Reading a Binder Interface, One Change at a Time

The surface that this binder covers is a strip along two neighboring helices of the target, together with the loop that joins them. One helix is studded with acidic and basic side chains, with a few greasy ones between them. The other offers a mostly nonpolar ridge of small and medium side chains. The target is a four-helix bundle copper-binding protein from Haloarcula mannanilytica, and the sequence shown may be one domain of it.

Target sequence: MHRLSGAGCETALPIADGQPSHASYSLVGEQAVADTAMSQPLTDASHLSERERECLELCRRAVEVCEWCADECAGLDGMTECVRHCRDVTDIASLHCKLLARGSEHREAMAGLCATVCRECAEECRQHDHDHCRTCAEVLSECAEACESMVK

The binder is a small helical protein of 87 residues, and the rounds below begin from this version of it.

Starting design: GDDELDEDDSEEILRLIAAMLERAEEDPEHGERRLRIGAEVLEEMLSPEDREEFQRRLRGVDKEDQFKVAADAFRKALERRRERRRS

Predicted complex (target, then binder):
């Protein structure tokens, strides 16, 4: 692979082209618009309460952020424990998402387990001074809180 | 819930835990957390019959063998459920 091109854009994203203002502005009251589009299919799933829908959304984010965090960690020394925690979260949160979407009788017990692994992973991520670890810990803390609210 | 869907969920849970414990056998340094996860699943999500079988298999097992025995116990629970569904 070559260097990043020197001009523009090696920053984050050569973005925005072809996006109507929708993607950015849809965060007007912000997250709400993205969440509305995301939750449209789940609105028809009447077996999910509002709390359960929020938990499902955060558990999906937890899976995504943990996959990203583990990939970023794989190239760094001393991050093996963080990777293993992220993999455990990915496994458990993915299954929790499936059980929530199906209305499984196991969804509350799985939420308790998911909250536990998310909190443990967030604690591990906080031991490390990387942006991806900070982001992961924040998402996982929100996910754990949502999962705990399902149990209580 | 439909009983068939609940059995599908139980199989998926068992399959996930067995896979996690098998990975812990290859990496025993982190296996204790995965054993705790498996124990919580047994207590909270599986039938009393599955829990009793798991407890029986792990009774008296040395720590260094616990991952292998636990993974085998989940695998056998999965096999038992599959055999029931074929009947």
């Amino acid at each position: 692979m070559h260097r990043l091109s020197g001009a523009g854009c090696e920053t984050a994203l050569p973005i925005a082209d072809g996006q109507p203002s929708h993607a950015s502005y849809s965060l007007v009251g912000e997250q709400a618009v993205a969440d509305t589009a995301m939750s449209q299919p789940l609105t028809d799933a009447s077996h999910l309460s509002e709390r359960e829908r929020e938990c499902l959304e955060l558990c999906r984010r937890a899976v995504e952020v943990c996959e990203w965090c583990a990939d970023e960690c794989a190239g760094l020394d001393g991050m093996t424990e963080c990777v293993r925690h992220c993999r455990d979260v990915t496994d458990i949160a993915s299954l929790h998402c499936k059980l929530l979407a199906r209305g499984s009788e196991h969804r509350e017990a799985m939420a308790g387990l998911c909250a536990t692994v998310c909190r443990e992973c967030a604690e591990e991520c906080r031991q490390h001074d990387h942006d991806h670890c900070r982001t992961c810990a924040e998402v996982l803390s929100e996910c754990a809180e949502a999962c705990e609210s399902m149990v209580k | 819930g439909d009983d068939e869907l609940d059995e599908d969920d139980s199989e998926e849970i068992l399959r996930l835990i067995a896979a996690m414990l098998e990975r812990a056998e290859e990496d025993p340094e982190h296996g204790e957390r995965r054993l705790r996860i498996g124990a919580e699943v047994l207590e909270e999500m599986l039938s009393p019959e599955d829990r009793e079988e798991f407890q029986r298999r792990l009774r008296g097992v040395d720590k260094e063998d616990q991952f292998k025995v636990a993974a085998d116990a989940f695998r056998k629970a999965l096999e038992r459920r599959r055999e029931r569904r074929r009947s």

On the target's first helix, the charged residues are Glu81, Arg84, His85, Asp88, Asp91, Lys98 and Arg102, with Ile92, Leu95 and Leu99 among them. Ser104 and His106 lie in the loop. Ala109, Met110, Leu113, Thr116 and Val117 form the nonpolar side of the second helix, which ends at Glu120. The binder meets this surface mainly with its second and third helices. Its Ile13, Leu16 and Met20 cover the greasy spots of the first target helix, its Ile37 sits against target Leu113 and Val117, and its Asp9, Glu12, Arg23, Asp27, Arg33, Arg34 and Arg36 form salt bridges around them.

Every structure and every effect on binding described here is computed, a reasonable estimate and not a laboratory result. In each round, one or more changes are made to the incumbent, the best design so far, and the outcome is judged against it.

In the first round, p.Ile13Thr combined with p.Ile37Val weakens predicted binding to the target, so the starting design remains the incumbent. Binder Ile13, on the second helix, touches target Leu95, Leu99 and His106; Thr13 keeps only Leu95. Binder Ile37, on the third helix, rests on Leu113 and Val117, and Val37 keeps only Leu113. The binder also shifts on the surface, trading several charged contacts. A likely reason is that smaller or more polar side chains cover less of the greasy surface, though the pair cannot be separated.

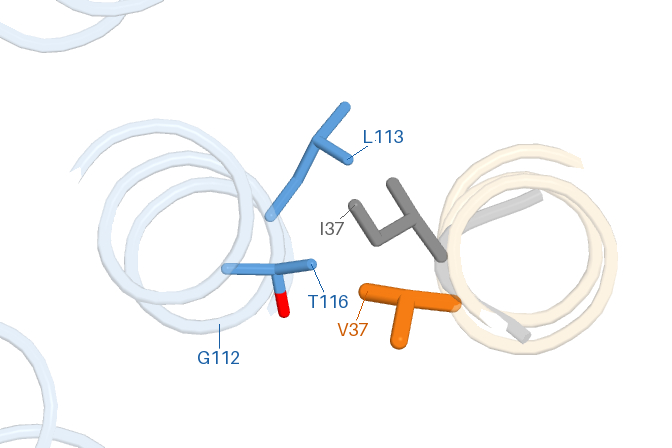
Close-up of p.Ile37Val, with the old side chain in gray, the new one in orange and target residues Gly112, Leu113 and Thr116 in blue. Each close-up shows one of several predicted models, with close polar atoms joined by dashes; the description keeps to bonds found in a majority of the models.

The second round makes a single change, p.Met45Ile, near the end of the binder's third helix. Predicted binding to the target afterward: unchanged, tentatively, and the incumbent stays. Met45 lies against target Ala109 and Met110, while Ile45 lies against His106 instead. Elsewhere, binder Glu26 gains a salt bridge with target Arg84 and Glu12 loses one with Lys98. One nonpolar side chain replaces another, which may be why little is gained or lost.

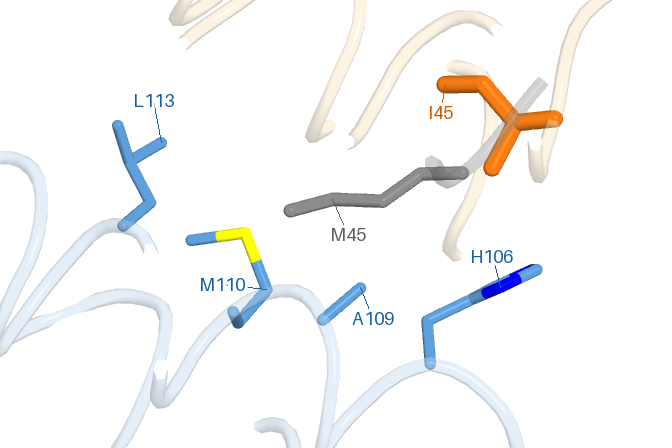
Close-up of p.Met45Ile beside target residues His106, Ala109, Met110 and Leu113.

The third round tests p.Asp27Glu, in the loop between the binder's second and third helices. The p.Asp27Glu variant shows unchanged predicted binding, and the incumbent is kept. Asp27 touches target Arg84 and forms a salt bridge with it, and Glu27 does both as well. The two side chains carry the same negative charge and differ only in length, so this position probably tolerates either.

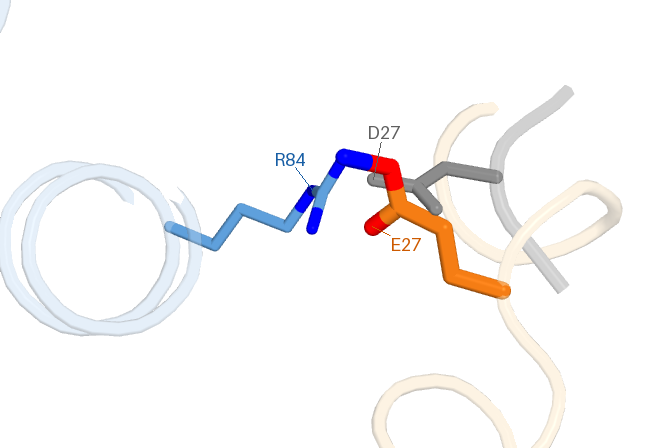
Close-up of p.Asp27Glu facing target residue Arg84.

In the fourth round, p.Glu40Val leaves predicted binding to the target unchanged, and the incumbent stays. Residue 40 is on the binder's third helix, where both Glu40 and Val40 lie against target Leu113. Binder Met20 loses its contact with target Ile92. Glu40 has no salt bridge with the target, so giving up its charge presumably costs little here.

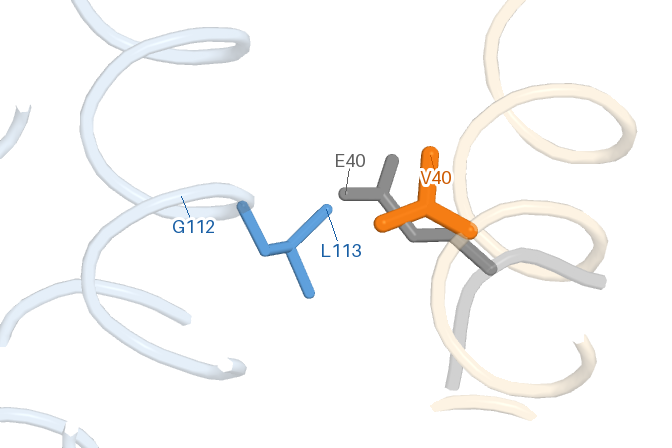
Close-up of p.Glu40Val next to target residues Gly112 and Leu113.

The fifth round brings together p.Leu5Lys, p.Ser10Thr and p.Arg34Leu. Predicted binding to the target after these changes: improved, tentatively, and the triple variant becomes the new incumbent. Lys5, on the first helix, makes only marginal contact with target Arg102, where Leu5 had no steady partner. Thr10 forms a hydrogen bond to target His106, which Ser10 only grazed. Arg34 gives up its salt bridge with target Asp88, and Leu34 scarcely reaches that residue. The new hydrogen bond may help, but the three changes arrive together and none can be credited alone.

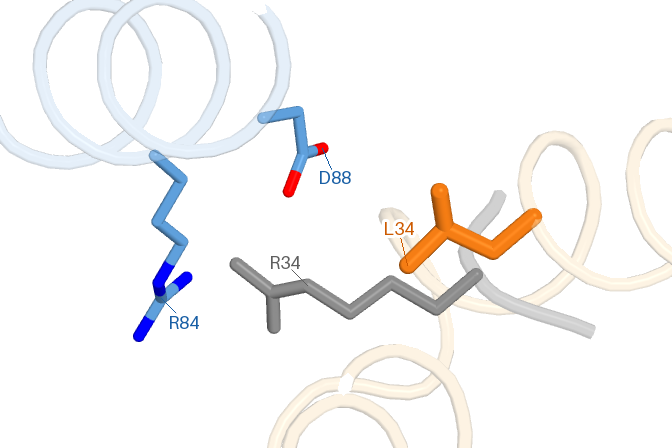
Close-up of p.Arg34Leu near target residues Arg84 and Asp88.

The sixth round combines p.Asp9Glu, p.Leu16Val and p.Asp27Ala. This variant shows poorer predicted binding, and the incumbent stays. Glu9 keeps every contact of Asp9: target Leu99, a salt bridge with Arg102 and a hydrogen bond to Ser104. Val16 still touches target Asp91 and Leu95 but loses Ile92. Ala27 loses the salt bridge with target Arg84, although it also removes a negative charge from beside target Glu81. Thr10 loses its hydrogen bond to His106 too. The smaller, uncharged replacements plausibly hold the surface less well, but their shares are unknown.

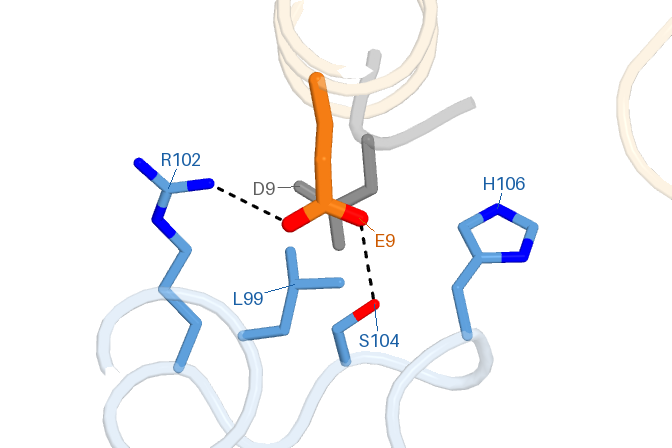
Close-up of p.Asp9Glu with target residues Leu99, Arg102, Ser104 and His106.

In the seventh round, p.Asp6Glu with p.Gly38Phe strengthens predicted binding to the target, and the pair is carried forward as the new incumbent. Asp6, on the binder's first helix, sits against target Glu105, a residue of like charge, while its backbone hydrogen-bonds to His106. Glu6 has no steady contact at all. On the third helix, Gly38 has no side chain to offer, whereas Phe38 lies against target Leu113. The added aromatic contact is a plausible source of the gain, though the pair is not separated.

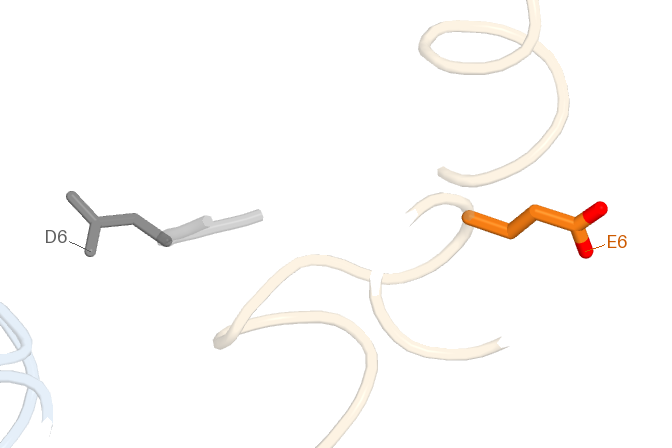
Close-up of p.Asp6Glu, with no target residue near enough to be drawn.

The eighth round pairs p.Phe38Tyr with p.Met45His, both on the binder's third helix. Predicted binding to the target afterward: greatly reduced, tentatively, and the incumbent stays. Tyr38 still touches target Leu113, and His45 keeps His106 while adding Ala109. Glu6 moves back beside the like-charged Glu105, and Met20 loses Asp91. Both replacements bring polar groups to a largely nonpolar area, which may be unfavorable, but the contacts do not account for so large a drop.

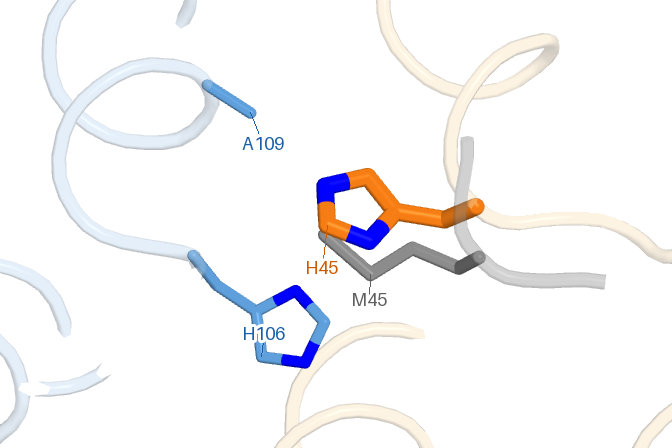
Close-up of p.Met45His beside target residues His106 and Ala109.

The ninth round joins p.Glu4Asp, p.Arg33Tyr and p.Ile37Lys. The triple variant shows poorer predicted binding, and the incumbent is retained. Residue 4 has no steady target contact before or after. Arg33 hydrogen-bonds to target His85 and forms a salt bridge with Glu120; Tyr33 touches both residues but keeps neither bond. Lys37 makes its own salt bridge with Glu120 yet loses Leu113. The new charge pair perhaps does not repay the lost nonpolar and polar contacts, taken together.

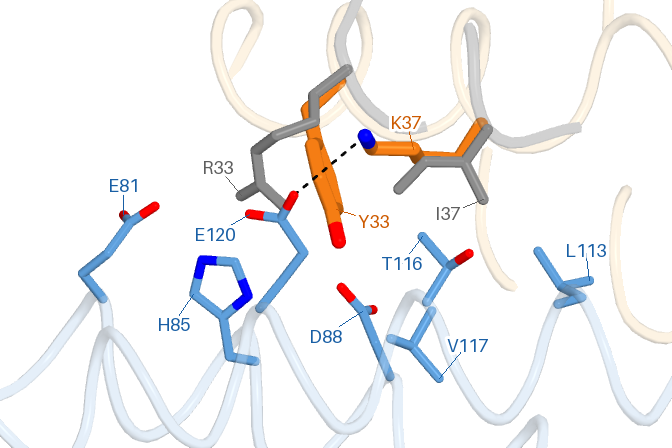
Close-up of p.Arg33Tyr and p.Ile37Lys among target residues Glu81, His85, Asp88, Leu113, Thr116, Val117 and Glu120.

In the tenth round, p.Ile13Tyr, p.Leu16Arg and p.Arg23Val together weaken predicted binding to the target greatly, and the incumbent stays. All three are on the binder's second helix. In the incumbent, Ile13 touches target Leu95, Leu99, His106 and Met110, Leu16 covers Asp91, Ile92 and Leu95, and Arg23 forms salt bridges with Asp88 and Asp91. The variant's placement on the target is too uncertain to assign new contacts. Putting a charge at 16 and removing one at 23 may both be poor matches for these surroundings, but that remains a guess.

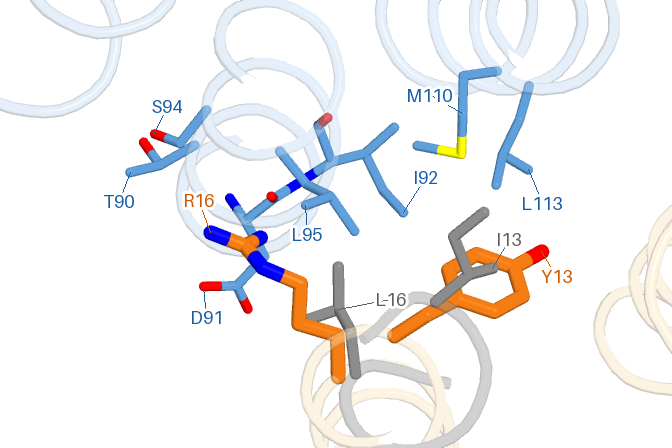
Close-up of p.Ile13Tyr and p.Leu16Arg, overlaid on the earlier design's pose, with target residues Thr90, Asp91, Ile92, Ser94, Leu95, Met110 and Leu113.

The eleventh round makes one change, p.Ile17Phe, on the binder's second helix. Predicted binding to the target afterward: improved, tentatively, and the variant becomes the new incumbent. Ile17 has no steady target contact, while Phe17 lies against target Leu113. Binder Val41 also gains contact with Ala109. Because the change stands alone, the predicted gain belongs to it, probably through the larger nonpolar side chain reaching a nonpolar partner.

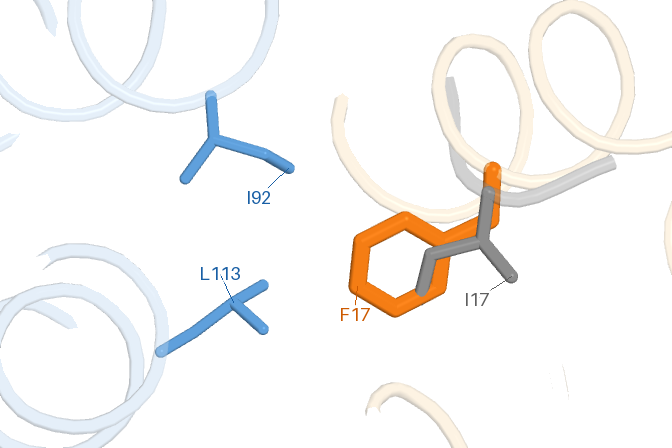
Close-up of p.Ile17Phe with target residues Ile92 and Leu113.

The twelfth round combines p.Thr10Ser with p.Leu34Tyr. The double variant shows poorer predicted binding, and the incumbent stays. Ser10 keeps the hydrogen bond to target His106. Tyr34 touches target Asp88 and hydrogen-bonds to it, where Leu34 barely reaches. Yet Phe17 loses Leu113, Met20 loses Asp91, and His30 exchanges its hydrogen bond to Asp88 for ones to Glu81 and Arg84. The local gain at 34 is perhaps outweighed by losses nearby, above all the nonpolar contact of Phe17.

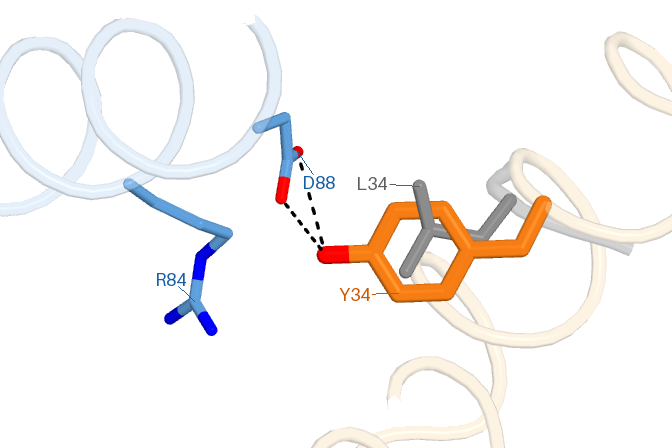
Close-up of p.Leu34Tyr near target residues Arg84 and Asp88.

In the thirteenth round, p.Leu16Trp with p.Asp27Gln weakens predicted binding to the target, and the incumbent is kept. Trp16 retains target Asp91 and Leu95 but touches Ser94 in place of Ile92. Gln27 hydrogen-bonds to target Arg84, but being neutral it cannot form the salt bridge that Asp27 makes. Glu12 gains a salt bridge with Lys98, evidently without making up the difference. Exchanging a nonpolar partner for a polar one, and a charge pair for a neutral contact, may explain the drop jointly.

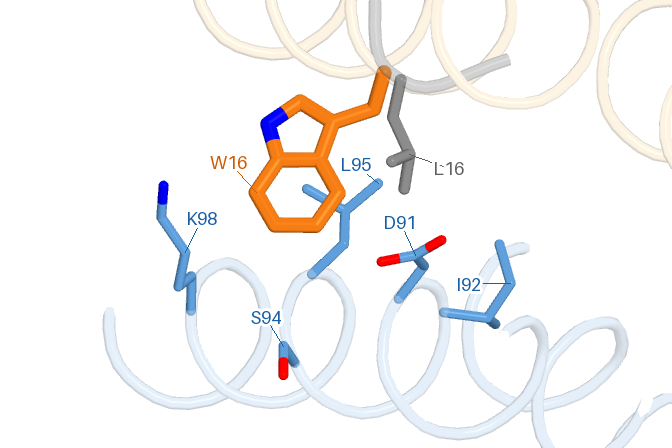
Close-up of p.Leu16Trp among target residues Asp91, Ile92, Ser94, Leu95 and Lys98.

The fourteenth round pairs p.Val41Ala with p.Met45Ile on the binder's third helix. Predicted binding to the target afterward: improved, tentatively, and the double variant becomes the new incumbent. Ala41 keeps target Leu113 but gives up Ala109. Ile45 touches both His106 and Ala109, where Met45 only grazed His106, and Glu44 now reaches Ala109 as well. The firmer nonpolar contact at 45 may contribute. Still, p.Met45Ile alone made no difference in the starting design, and p.Val41Ala is not tested alone, so the credit stays shared.

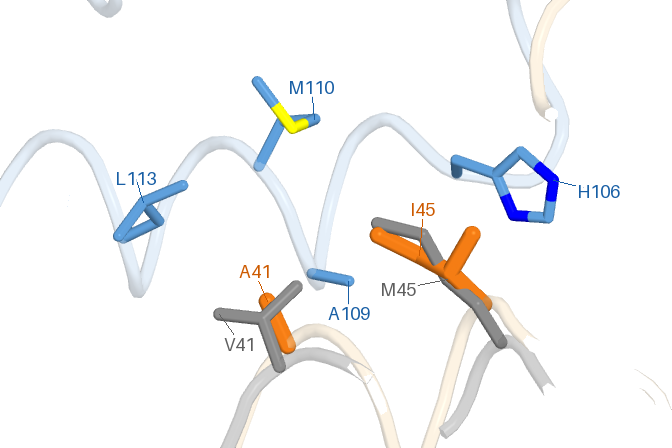
Close-up of p.Val41Ala and p.Met45Ile with target residues His106, Ala109, Met110 and Leu113.

The fifteenth round combines p.Asp9Glu, p.Asp27Ala and p.Arg81Leu. This variant shows far poorer predicted binding, and the incumbent stays. Glu9 keeps its partners and touches target Ser104 more fully. Ala27 still touches target Arg84 but loses the salt bridge, and binder Arg36 loses its own with Glu120. Residue 81, on the binder's last helix, has no steady target contact in either form. Fewer opposite-charge pairs may be part of the cause, but the contacts do not show how much each change matters.

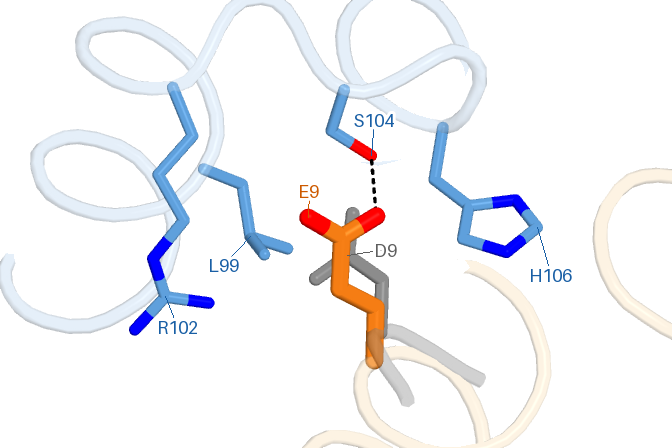
Close-up of p.Asp9Glu from the triple variant, with target residues Leu99, Arg102, Ser104 and His106.

In the sixteenth round, p.Asp9Glu with p.Gln66Asp weakens predicted binding to the target greatly, and the incumbent stays. Glu9 again keeps Leu99, the salt bridge with Arg102 and the hydrogen bond to Ser104. Residue 66, on the binder's last helix, has no steady target contact as Gln or Asp. Nothing at the interface explains the size of the loss.

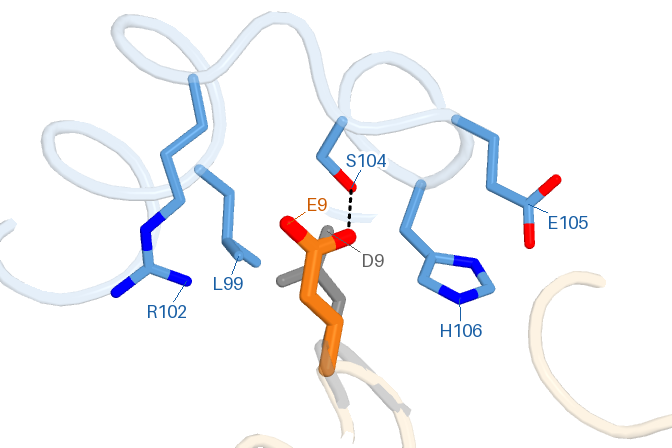
Close-up of p.Asp9Glu from the double variant, with target residues Leu99, Arg102, Ser104, Glu105 and His106.

The seventeenth round makes p.Asp9Glu alone. Predicted binding to the target afterward: unchanged, tentatively, and the incumbent stays. Glu9 holds the same partners as Asp9 and adds contact with Ser104, as expected of two acids that differ only in length. By comparison, the previous round's loss points to p.Gln66Asp, or to its combination with Glu9, for reasons the contacts do not reveal.

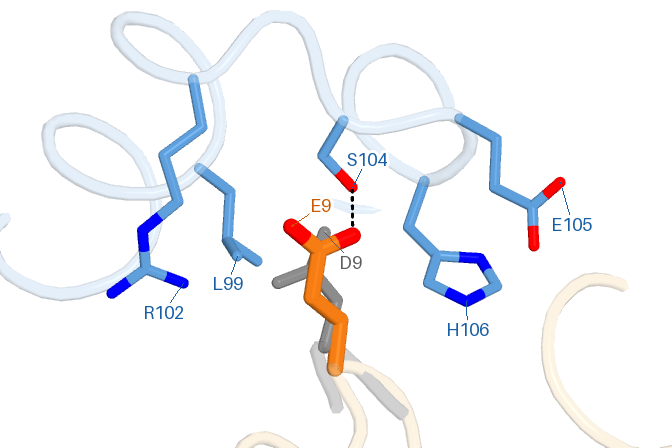
Close-up of p.Asp9Glu as a lone change, with target residues Leu99, Arg102, Ser104, Glu105 and His106.

The eighteenth round joins p.Leu34Glu, p.Phe38Leu and p.Glu44Asp, all on the binder's third helix. The triple variant shows far poorer predicted binding, and the incumbent is retained. Glu34 gains a salt bridge with target Arg84 but sits beside the like-charged Asp88. Leu38 makes only weak contact with Ile92 and Leu113, and Asp44 barely reaches Ala109. His30 loses its hydrogen bond to Asp88, and Ile45 loses His106. Like charges meeting at 34 and smaller side chains at 38 and 44 may all count against it, in unknown proportions.

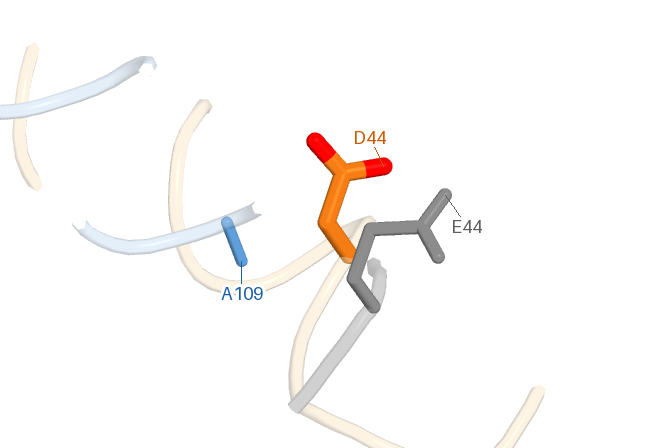
Close-up of p.Glu44Asp beside target residue Ala109.

In the nineteenth round, p.Glu44Leu leaves predicted binding to the target unchanged, and the incumbent stays. Both Glu44 and Leu44 lie against target Ala109, and binder Asp27 gains contact with Arg84. Glu44 has no salt bridge with the target, so its charge is probably of little consequence at this spot.

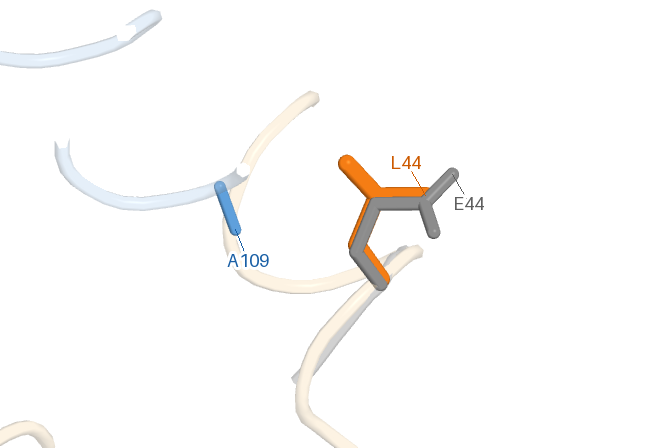
Close-up of p.Glu44Leu beside target residue Ala109.

The best design overall is therefore the fourteenth-round variant. It carries Lys5, Glu6, Thr10, Phe17, Leu34, Phe38, Ala41 and Ile45, and its predicted binding is far better than that of the starting design.

Final design: GDDEKEEDDTEEILRLFAAMLERAEEDPEHGERLLRIFAEALEEILSPEDREEFQRRLRGVDKEDQFKVAADAFRKALERRRERRRS

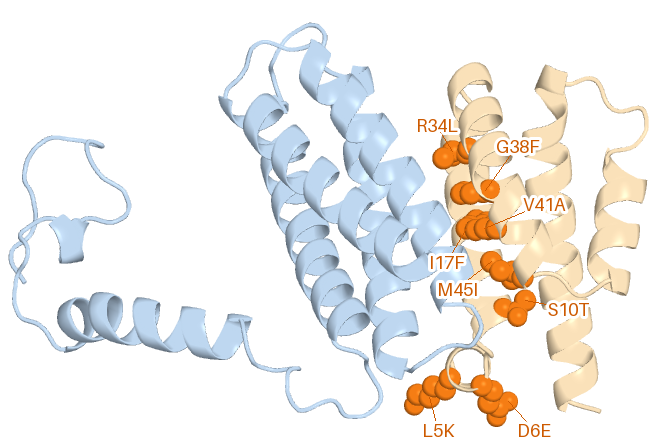
The whole final complex, with the target in pale blue, the binder in pale orange and the side chains that differ from the start as orange spheres.

What this target wants, so far as the predictions go, is a nonpolar core framed by well-matched charges. The clearest lesson is at binder position 17, where Phe alone brings a gain by meeting target Leu113. Phe is also favored at 38, against the same residue, since the variants with Tyr or Leu there fare far worse, though always alongside other changes. Ile at 13, Leu at 16 and Ile at 37 are the side chains to keep: every variant that replaces them is weaker, but never with one change alone. At 45, Ile or Met appears suitable and His doubtful.

Around that core, the predictions favor an acid at 9 to pair with target Arg102, and Asp or Glu serves equally well. An acid at 27 suits Arg84, again of either length, while the variants with Ala or Gln there are weaker in company with other changes. Arg at 23 and 33 answers the target's acidic residues, and the combinations that remove either one do worse. Thr10 adds a hydrogen bond to His106, with its separate value unproven. Positions 40 and 44 look forgiving, since Glu can give way to a nonpolar side chain at either without predicted cost.

What to avoid, on this evidence, is an acid at 34 beside target Asp88, a charge at 16 or 37 within the nonpolar core, and the assumption that residues far from the interface are free to change. The p.Gln66Asp result warns against that last one, even though its cause remains unexplained.